# Nanobody substitutions against a WXG100 protein

The target is a WXG100 family type VII secretion target from Chloroflexota.

Target sequence: MTTLHFDMDAGYQTADQIKAFRENVHEQLRALSARVNNQFVGGEWQGQAAEAFRTEFNDWANYQLLPQLNALESLELALRTHVDNWGQTSSSFMP

Starting nanobody, numbered sequentially like the target: QVQLVESGGGLVQAGGSLRLSCAASGLTSNIIIRGWFRQAPGKEREFVAAIEWDGSTEYADSVKGRFTISRDNSKNTQYLQMNSLKPEDTAVYYCAAGAVSGYYGPGGFGYWGQGTQVTVSS

Predicted starting complex, target first:
Amino acid sequence: MTTLHFDMDAGYQTADQIKAFRENVHEQLRALSARVNNQFVGGEWQGQAAEAFRTEFNDWANYQLLPQLNALESLELALRTHVDNWGQTSSSFMP
Amino acid sequence: QVQLVESGGGLVQAGGSLRLSCAASGLTSNIIIRGWFRQAPGKEREFVAAIEWDGSTEYADSVKGRFTISRDNSKNTQYLQMNSLKPEDTAVYYCAAGAVSGYYGPGGFGYWGQGTQVTVSS
Repeated sequence: MTTLHFDMDAGYQTADQIKAFRENVHEQLRALSARVNNQFVGGEWQGQAAEAFRTEFNDWANYQLLPQLNALESLELALRTHVDNWGQTSSSFMP
Repeated sequence: QVQLVESGGGLVQAGGSLRLSCAASGLTSNIIIRGWFRQAPGKEREFVAAIEWDGSTEYADSVKGRFTISRDNSKNTQYLQMNSLKPEDTAVYYCAAGAVSGYYGPGGFGYWGQGTQVTVSS
């Protein structure tokens, strides 16, 4: 018999998975940007073309990826709020 | 959407000290680097100091030993302690934040404050 309650454990589990995904991307971005900026550009590859690539990479990270990581964090937080609201509503409805 | 707001600027005599603060609001968990820049009249904006995600720091040669960058993650705030100030330090100081590691030019930063004036008199 399926109840009318939402599965709050599944909700929190999904929020945790969204958070873990975002944290993994953030960790990989940190490592990749260090590789690009500390070793590749200005070291293994020098010149104006290399500096242009650095600019493209840094712009992409700051103006494309970072806003999407922030949006993903907002999505996680919104889901946790929905799950919290379901828990409060279910408690009130079933005295 | 992160907003950065500087405070603590002002007028100080040469040899004096100031501490700048930069409060960040919004979602800051994904910021990898925080920094301070300055711009004197008629000059390009120049790097002053940065602190990386792992706590490592970098300084412009002109400020090494006099300035210290720090942060308080619990308050979403970064600081610049400026000691032994010289008239040459007179500038608008900007705090900055970004999502890349290992590059300290302005292009490494995606968020900027409006700036706070620091004036060092002789």

Every structure and every effect on binding described here is predicted by computation rather than measured.

## CDR1 at target Arg22, Asn70 and Glu73

The first round changes binder Asn30 to Val, and the design ranks far below the start. Asn30 hydrogen-bonds to target Arg22, Asn70 and Glu73. Valine keeps a backbone bond to target His26 and touches Leu66 and Leu69, but its side chain cannot hydrogen-bond, which probably explains the loss.

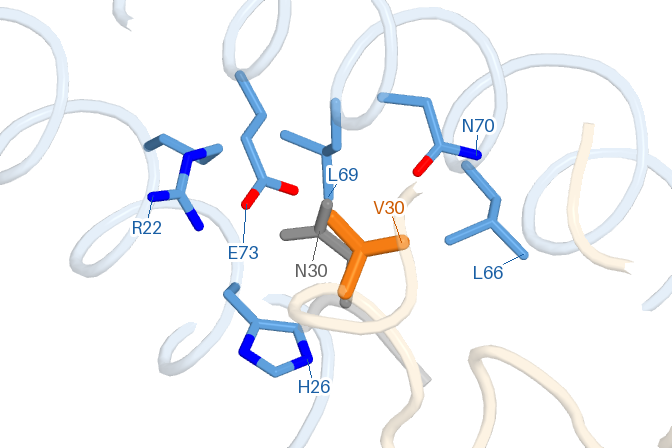
Binder Asn30 to Val near target Arg22, Asn70 and Glu73, with the old side chain gray, the new one orange and target residues blue. Here and below, any dashes link polar atoms that lie close in one sampled model; the text follows the consensus of the predictions, so the two can differ.

Changing binder Asn30 to Arg and Tyr103 to Trp is predicted to weaken binding greatly. Arginine trades the asparagine's hydrogen bonds for a salt bridge to target Glu73, but may be repelled by nearby Arg22. Tryptophan lies against target Asn37 and Arg54, as tyrosine does. The contacts point to position 30, although neither substitution is isolated.

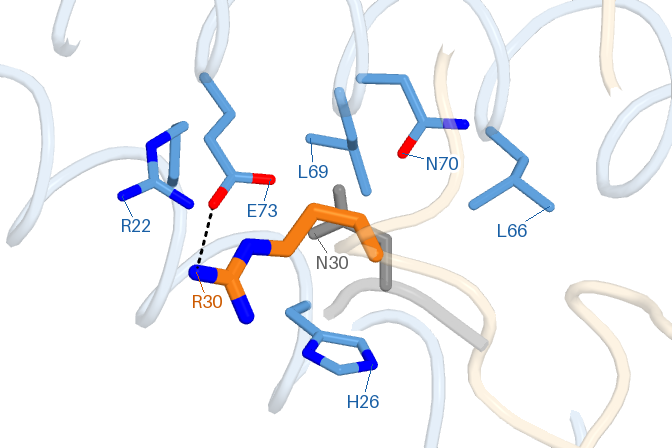
Binder Asn30 to Arg beside target Arg22, Leu69 and Glu73.

## CDR3 and the surface around target His26

With binder Ser101 to Asp and Gly107 to Ala, the design ranks much lower than the start. Asp101 keeps the backbone bonds to target Ser33 and Asn37 but loses contact with Ala34. Ala107 adds a backbone bond to target Asn62, which glycine only grazes. These modest changes do not explain so large a drop.

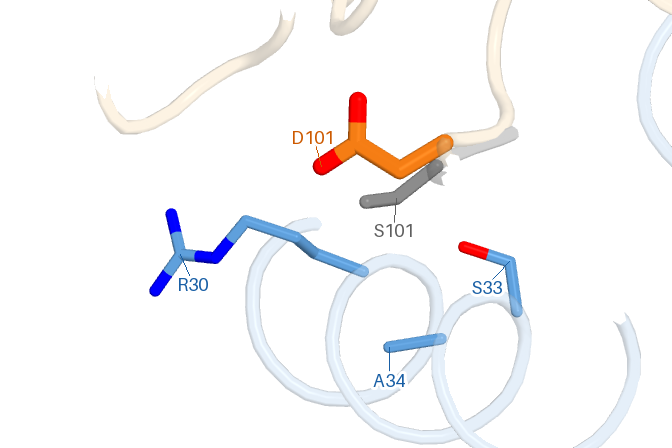
Binder Ser101 to Asp with target Arg30, Ser33 and Ala34.

Substituting binder Ile31 to Tyr and Gly107 to Asn is expected to help, and this becomes the best design so far. Both original residues hardly reach the target. The larger tyrosine ring rests against target Glu23 and His26, while Asn107 makes a backbone hydrogen bond with target Asn58. Either gain could be responsible.

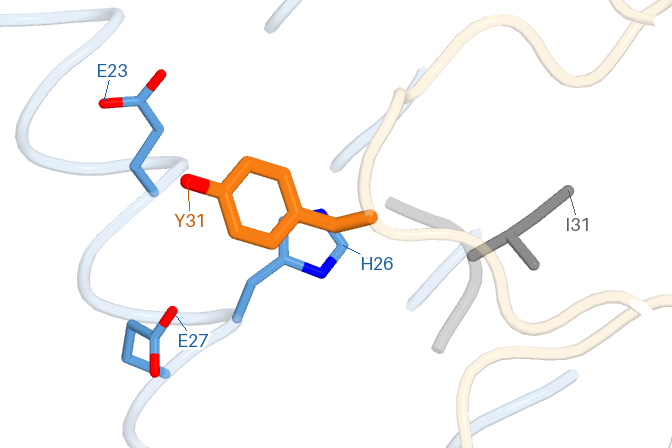
Binder Ile31 to Tyr with target Glu23, His26 and Glu27.

On that background, binder Ala99 to Ile is predicted to strengthen binding and is carried forward. Alanine touches target Leu66 and has a backbone bond to Asn62. Isoleucine keeps both and also reaches target His26, Leu29 and Ala61, suggesting that it fills a largely hydrophobic space that a methyl group leaves open.

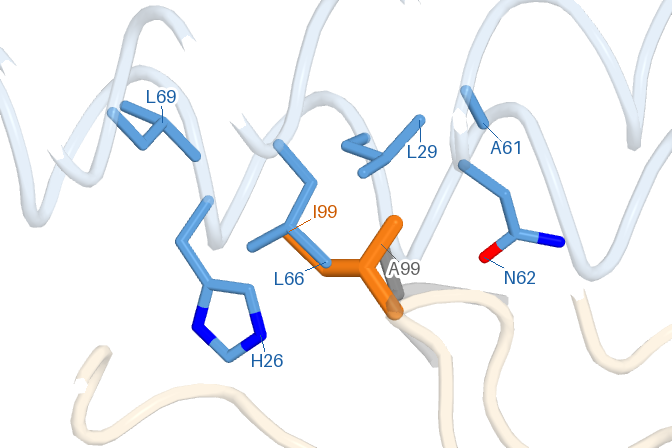
Binder Ala99 to Ile among target His26, Leu29, Ala61 and Leu66.

## The flanks at target Glu23 and Arg54

The next round combines binder Leu27 to Trp, Asn30 to Lys and Tyr103 to Glu, and ranks far lower. In the best design so far, Leu27 touches target Leu66, Asn30 has a backbone bond to target Glu73, and Tyr103 lies against target Asn37 and Arg54. The variant cannot be placed reliably, so its contacts are unknown.

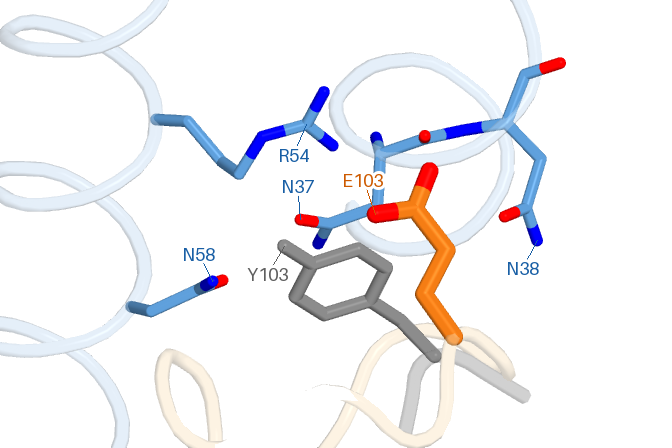
Binder Tyr103 to Glu, laid onto the earlier design's pose, near target Asn37 and Arg54.

Changing binder Tyr31 to Leu and Tyr103 to Leu is expected to hurt considerably. Leu31 still meets target His26 but lacks the hydroxyl that by now bonds to Arg22. Leu103 retains target Asn37 and loses Arg54. Tyrosine's reach and polarity may suit these sites, though the two effects cannot be separated.

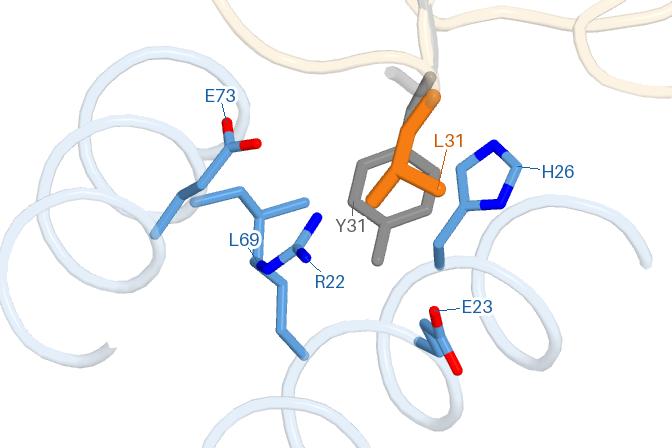
Binder Tyr31 to Leu with target Arg22, Glu23 and His26.

Together, binder Asn30 to Ser, Trp53 to Arg and Pro106 to Ser rank higher, and all three enter the best design so far. Ser30 adds a side-chain hydrogen bond to the existing backbone bond with target Glu73. Arg53 gives up tryptophan's packing against target His26 and Arg30 for a salt bridge to Glu23, despite the like charge of Arg22 nearby. Position 106 has no lasting contact before or after. The new polar pairings plausibly account for the gain, but none is tested alone.

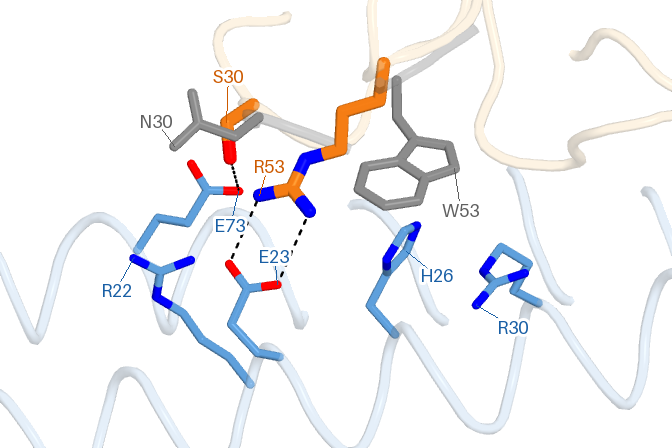
Binder Trp53 to Arg and Asn30 to Ser with target Arg22, Glu23 and Glu73.

## Polar contacts around target Glu73 and Asn58

Binder Ser30 to Asp, on its own, is predicted to weaken binding sharply. Serine's bonds to target Glu73 vanish, and aspartate finds no stable partner. Binder Thr28 and Ser29 also lose their bonds to target Asn70. Repulsion between the aspartate and Glu73 probably displaces this stretch of CDR1.

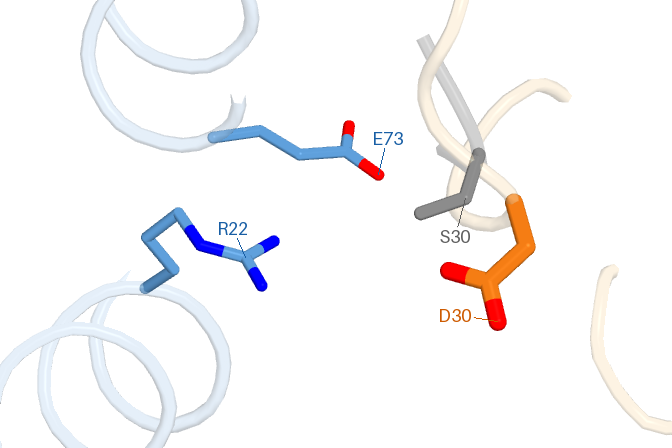
Binder Ser30 to Asp with target Arg22 and Glu73.

A design carrying binder Thr28 to Ser, Ile32 to Met and Val100 to Thr ranks much lower. Met32 and Thr100 preserve contact with target Leu66 and Asn58, respectively. Ser28 replaces threonine's bond to target Asn70 with a backbone bond and reaches Glu73, while binder Ser29 loses both partners. That rearrangement may be costly, but the other substitutions could contribute.

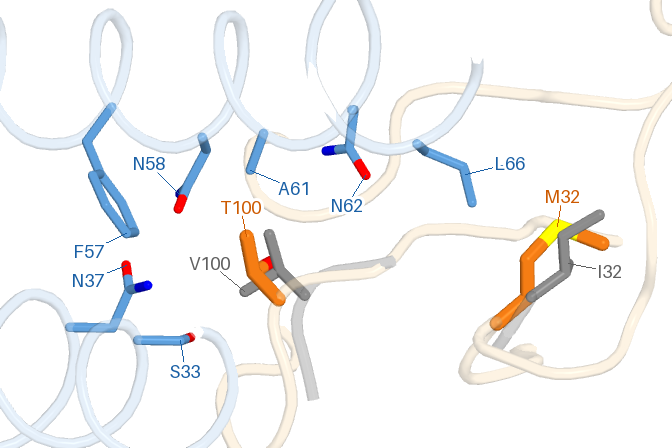
Binder Val100 to Thr and Ile32 to Met near target Asn58 and Leu66.

A large loss of binding is predicted for binder Ser29 to Leu, Gly102 to Thr and Asn107 to Gln. Leucine forfeits serine's bonds to target Asn70 and Glu73, and the longer glutamine only brushes target Thr55 and Asn58, to which asparagine bonds. Thr102 adds a side-chain bond to target Asn38, apparently too little to compensate.

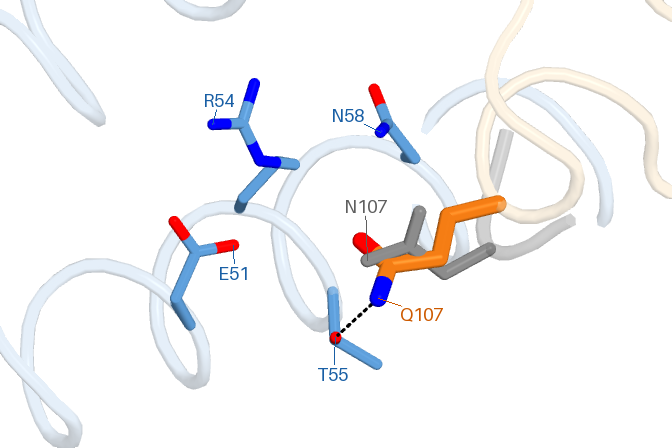
Binder Asn107 to Gln with target Glu51, Arg54, Thr55 and Asn58.

## CDR3 around target Asn62

Changing binder Ser101 to Met and Gly108 to Arg is expected to hurt substantially. Where serine now only skims target Arg30, methionine contacts Arg30 and Ala34 and makes backbone bonds to Ser33 and Asn37. Arg108 keeps the backbone bond to target Asn62. However, binder Thr28 and Ser29 release target Asn70, so added bulk in CDR3 may disturb the seating of CDR1.

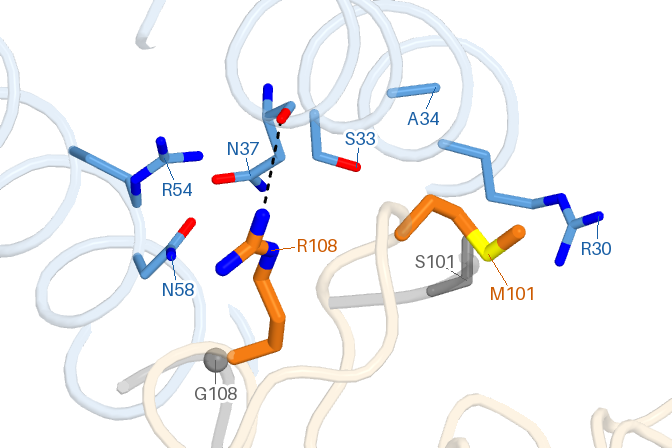
Binder Ser101 to Met and Gly108 to Arg near target Arg30, Ala34 and Asn58.

The single substitution of binder Ile99 to Leu ranks far below the best design so far. Leucine retains target Leu29 and Leu66, but its packing shifts from His26, Ala61 and Asn62 to Leu65 and Leu69. Binder Ser29 and Ser30 lose bonds to target Glu73. Since the two side chains are isomers, shape appears to matter beyond hydrophobicity.

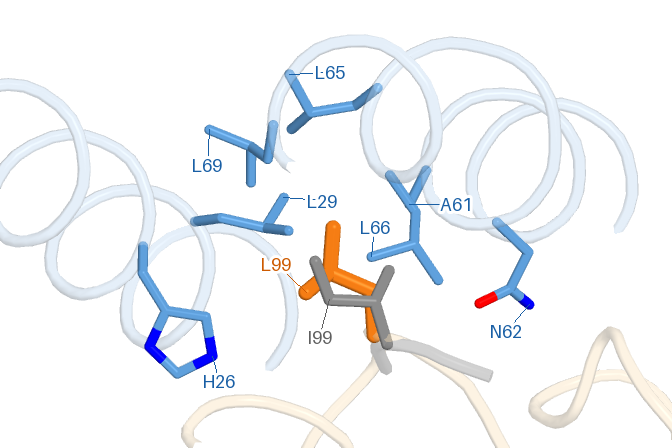
Binder Ile99 to Leu among target His26, Leu29, Leu65 and Leu69.

Pairing binder Leu27 to Ile with Gly108 to Glu is predicted to weaken binding severely. Beforehand, Leu27 scarcely meets target Leu66, and Gly108 has a backbone bond to target Asn62. No dependable arrangement emerges for the variant, so a need for glycine's small size or flexibility remains conjecture.

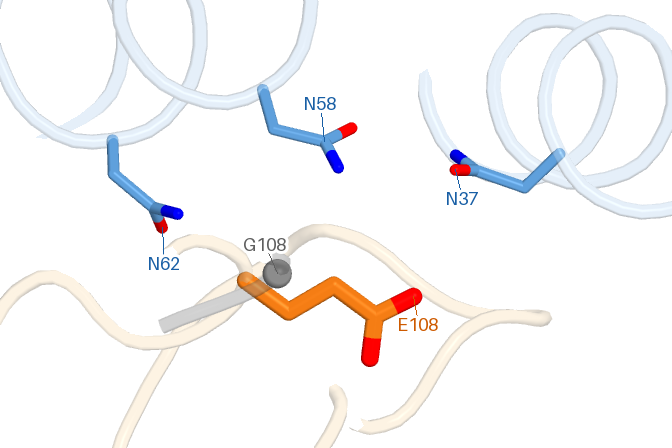
Binder Gly108 to Glu with target Asn37, Asn58 and Asn62.

With binder Tyr31 to Leu and Ile99 to Ala, the design ranks much lower. In the best design so far, Tyr31 bonds to target Arg22 and Glu23 and lies against His26, Leu69 and Glu73, whereas leucine merely grazes Leu66. Ala99 no longer reaches target His26, Leu29 or Ala61. Shrinking both side chains probably leaves this surface poorly covered.

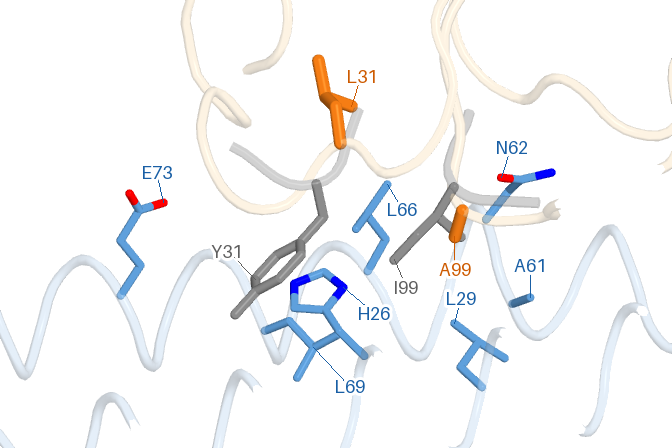
Binder Ile99 to Ala and Tyr31 to Leu with target His26, Leu29, Leu66 and Glu73.

Binder Ile99 to Leu with Gly110 to Arg is expected to hurt greatly. Leucine again leaves target His26 for Leu65 and Leu69. Arg110 rests against target Asn62 and Tyr63 without glycine's backbone bond to Tyr63, and CDR1 loses bonds to target Asn70 and Glu73. Leu99 alone already ranks far lower, so arginine's share is unclear.

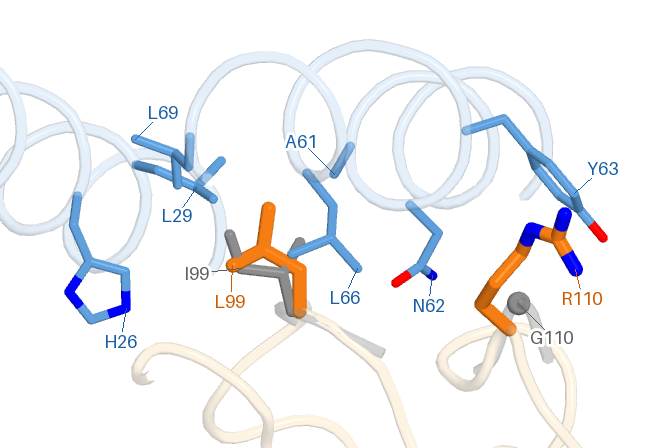
Binder Ile99 to Leu and Gly110 to Arg with target His26, Asn62, Tyr63 and Leu66.

Combining binder Ser30 to Asn, Gly98 to Tyr and Gly110 to His yields much weaker predicted binding. Before the change, Ser30 bonds to target Glu73, Gly98 lightly touches target Asn62 and Leu66, and Gly110 has a backbone bond to target Tyr63. Rings in place of glycines may crowd the interface, but the variant's placement is too uncertain to tell.

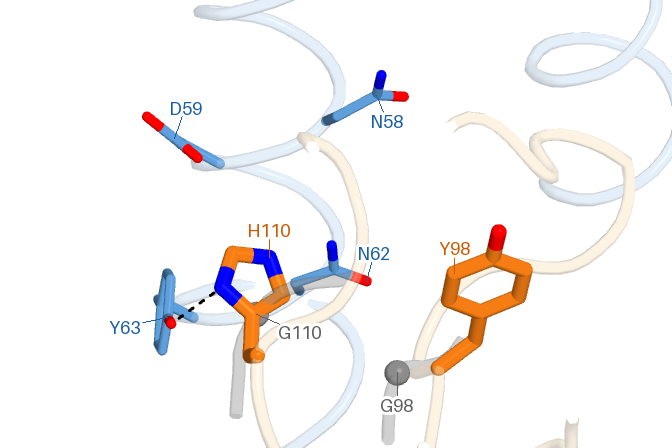
Binder Gly110 to His and Gly98 to Tyr near target Asn58, Asn62 and Tyr63.

## The interface as a whole

The best design overall comes from the eighth round and ranks far above the start, with a confidently predicted interface. It carries Asn30 to Ser, Ile31 to Tyr, Trp53 to Arg, Ala99 to Ile, Pro106 to Ser and Gly107 to Asn.

Final sequence: QVQLVESGGGLVQAGGSLRLSCAASGLTSSYIIRGWFRQAPGKEREFVAAIERDGSTEYADSVKGRFTISRDNSKNTQYLQMNSLKPEDTAVYYCAAGIVSGYYGSNGFGYWGQGTQVTVSS

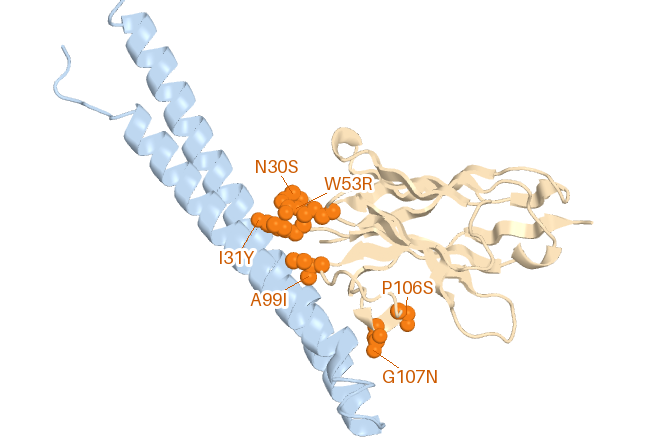
The whole final complex, with the target pale blue, the binder pale orange and side chains that differ from the start as orange spheres.

The predictions favor a closely fitted hydrophobic centre with polar contacts around it. The clearest preference is for isoleucine at binder position 99, against target His26, Leu29, Ala61 and Leu66, where it outranks alanine and leucine in single substitutions. Combined substitutions support tyrosine at binder position 31, packing against target His26 and bonding to Arg22 and Glu23. They also support small hydroxyl side chains at binder positions 28 to 30 facing target Asn70 and Glu73, Arg53 opposite target Glu23, Tyr103 against target Asn37 and Arg54, and Asn107 beside target Thr55 and Asn58.

The predictions disfavor valine or aspartate at binder position 30. Designs with a positive charge there, or with larger residues replacing binder Gly108 or Gly110, also rank far lower, although always alongside other changes. Extra CDR3 contacts are not expected to help when they come at the cost of CDR1's hold on target Asn70 and Glu73.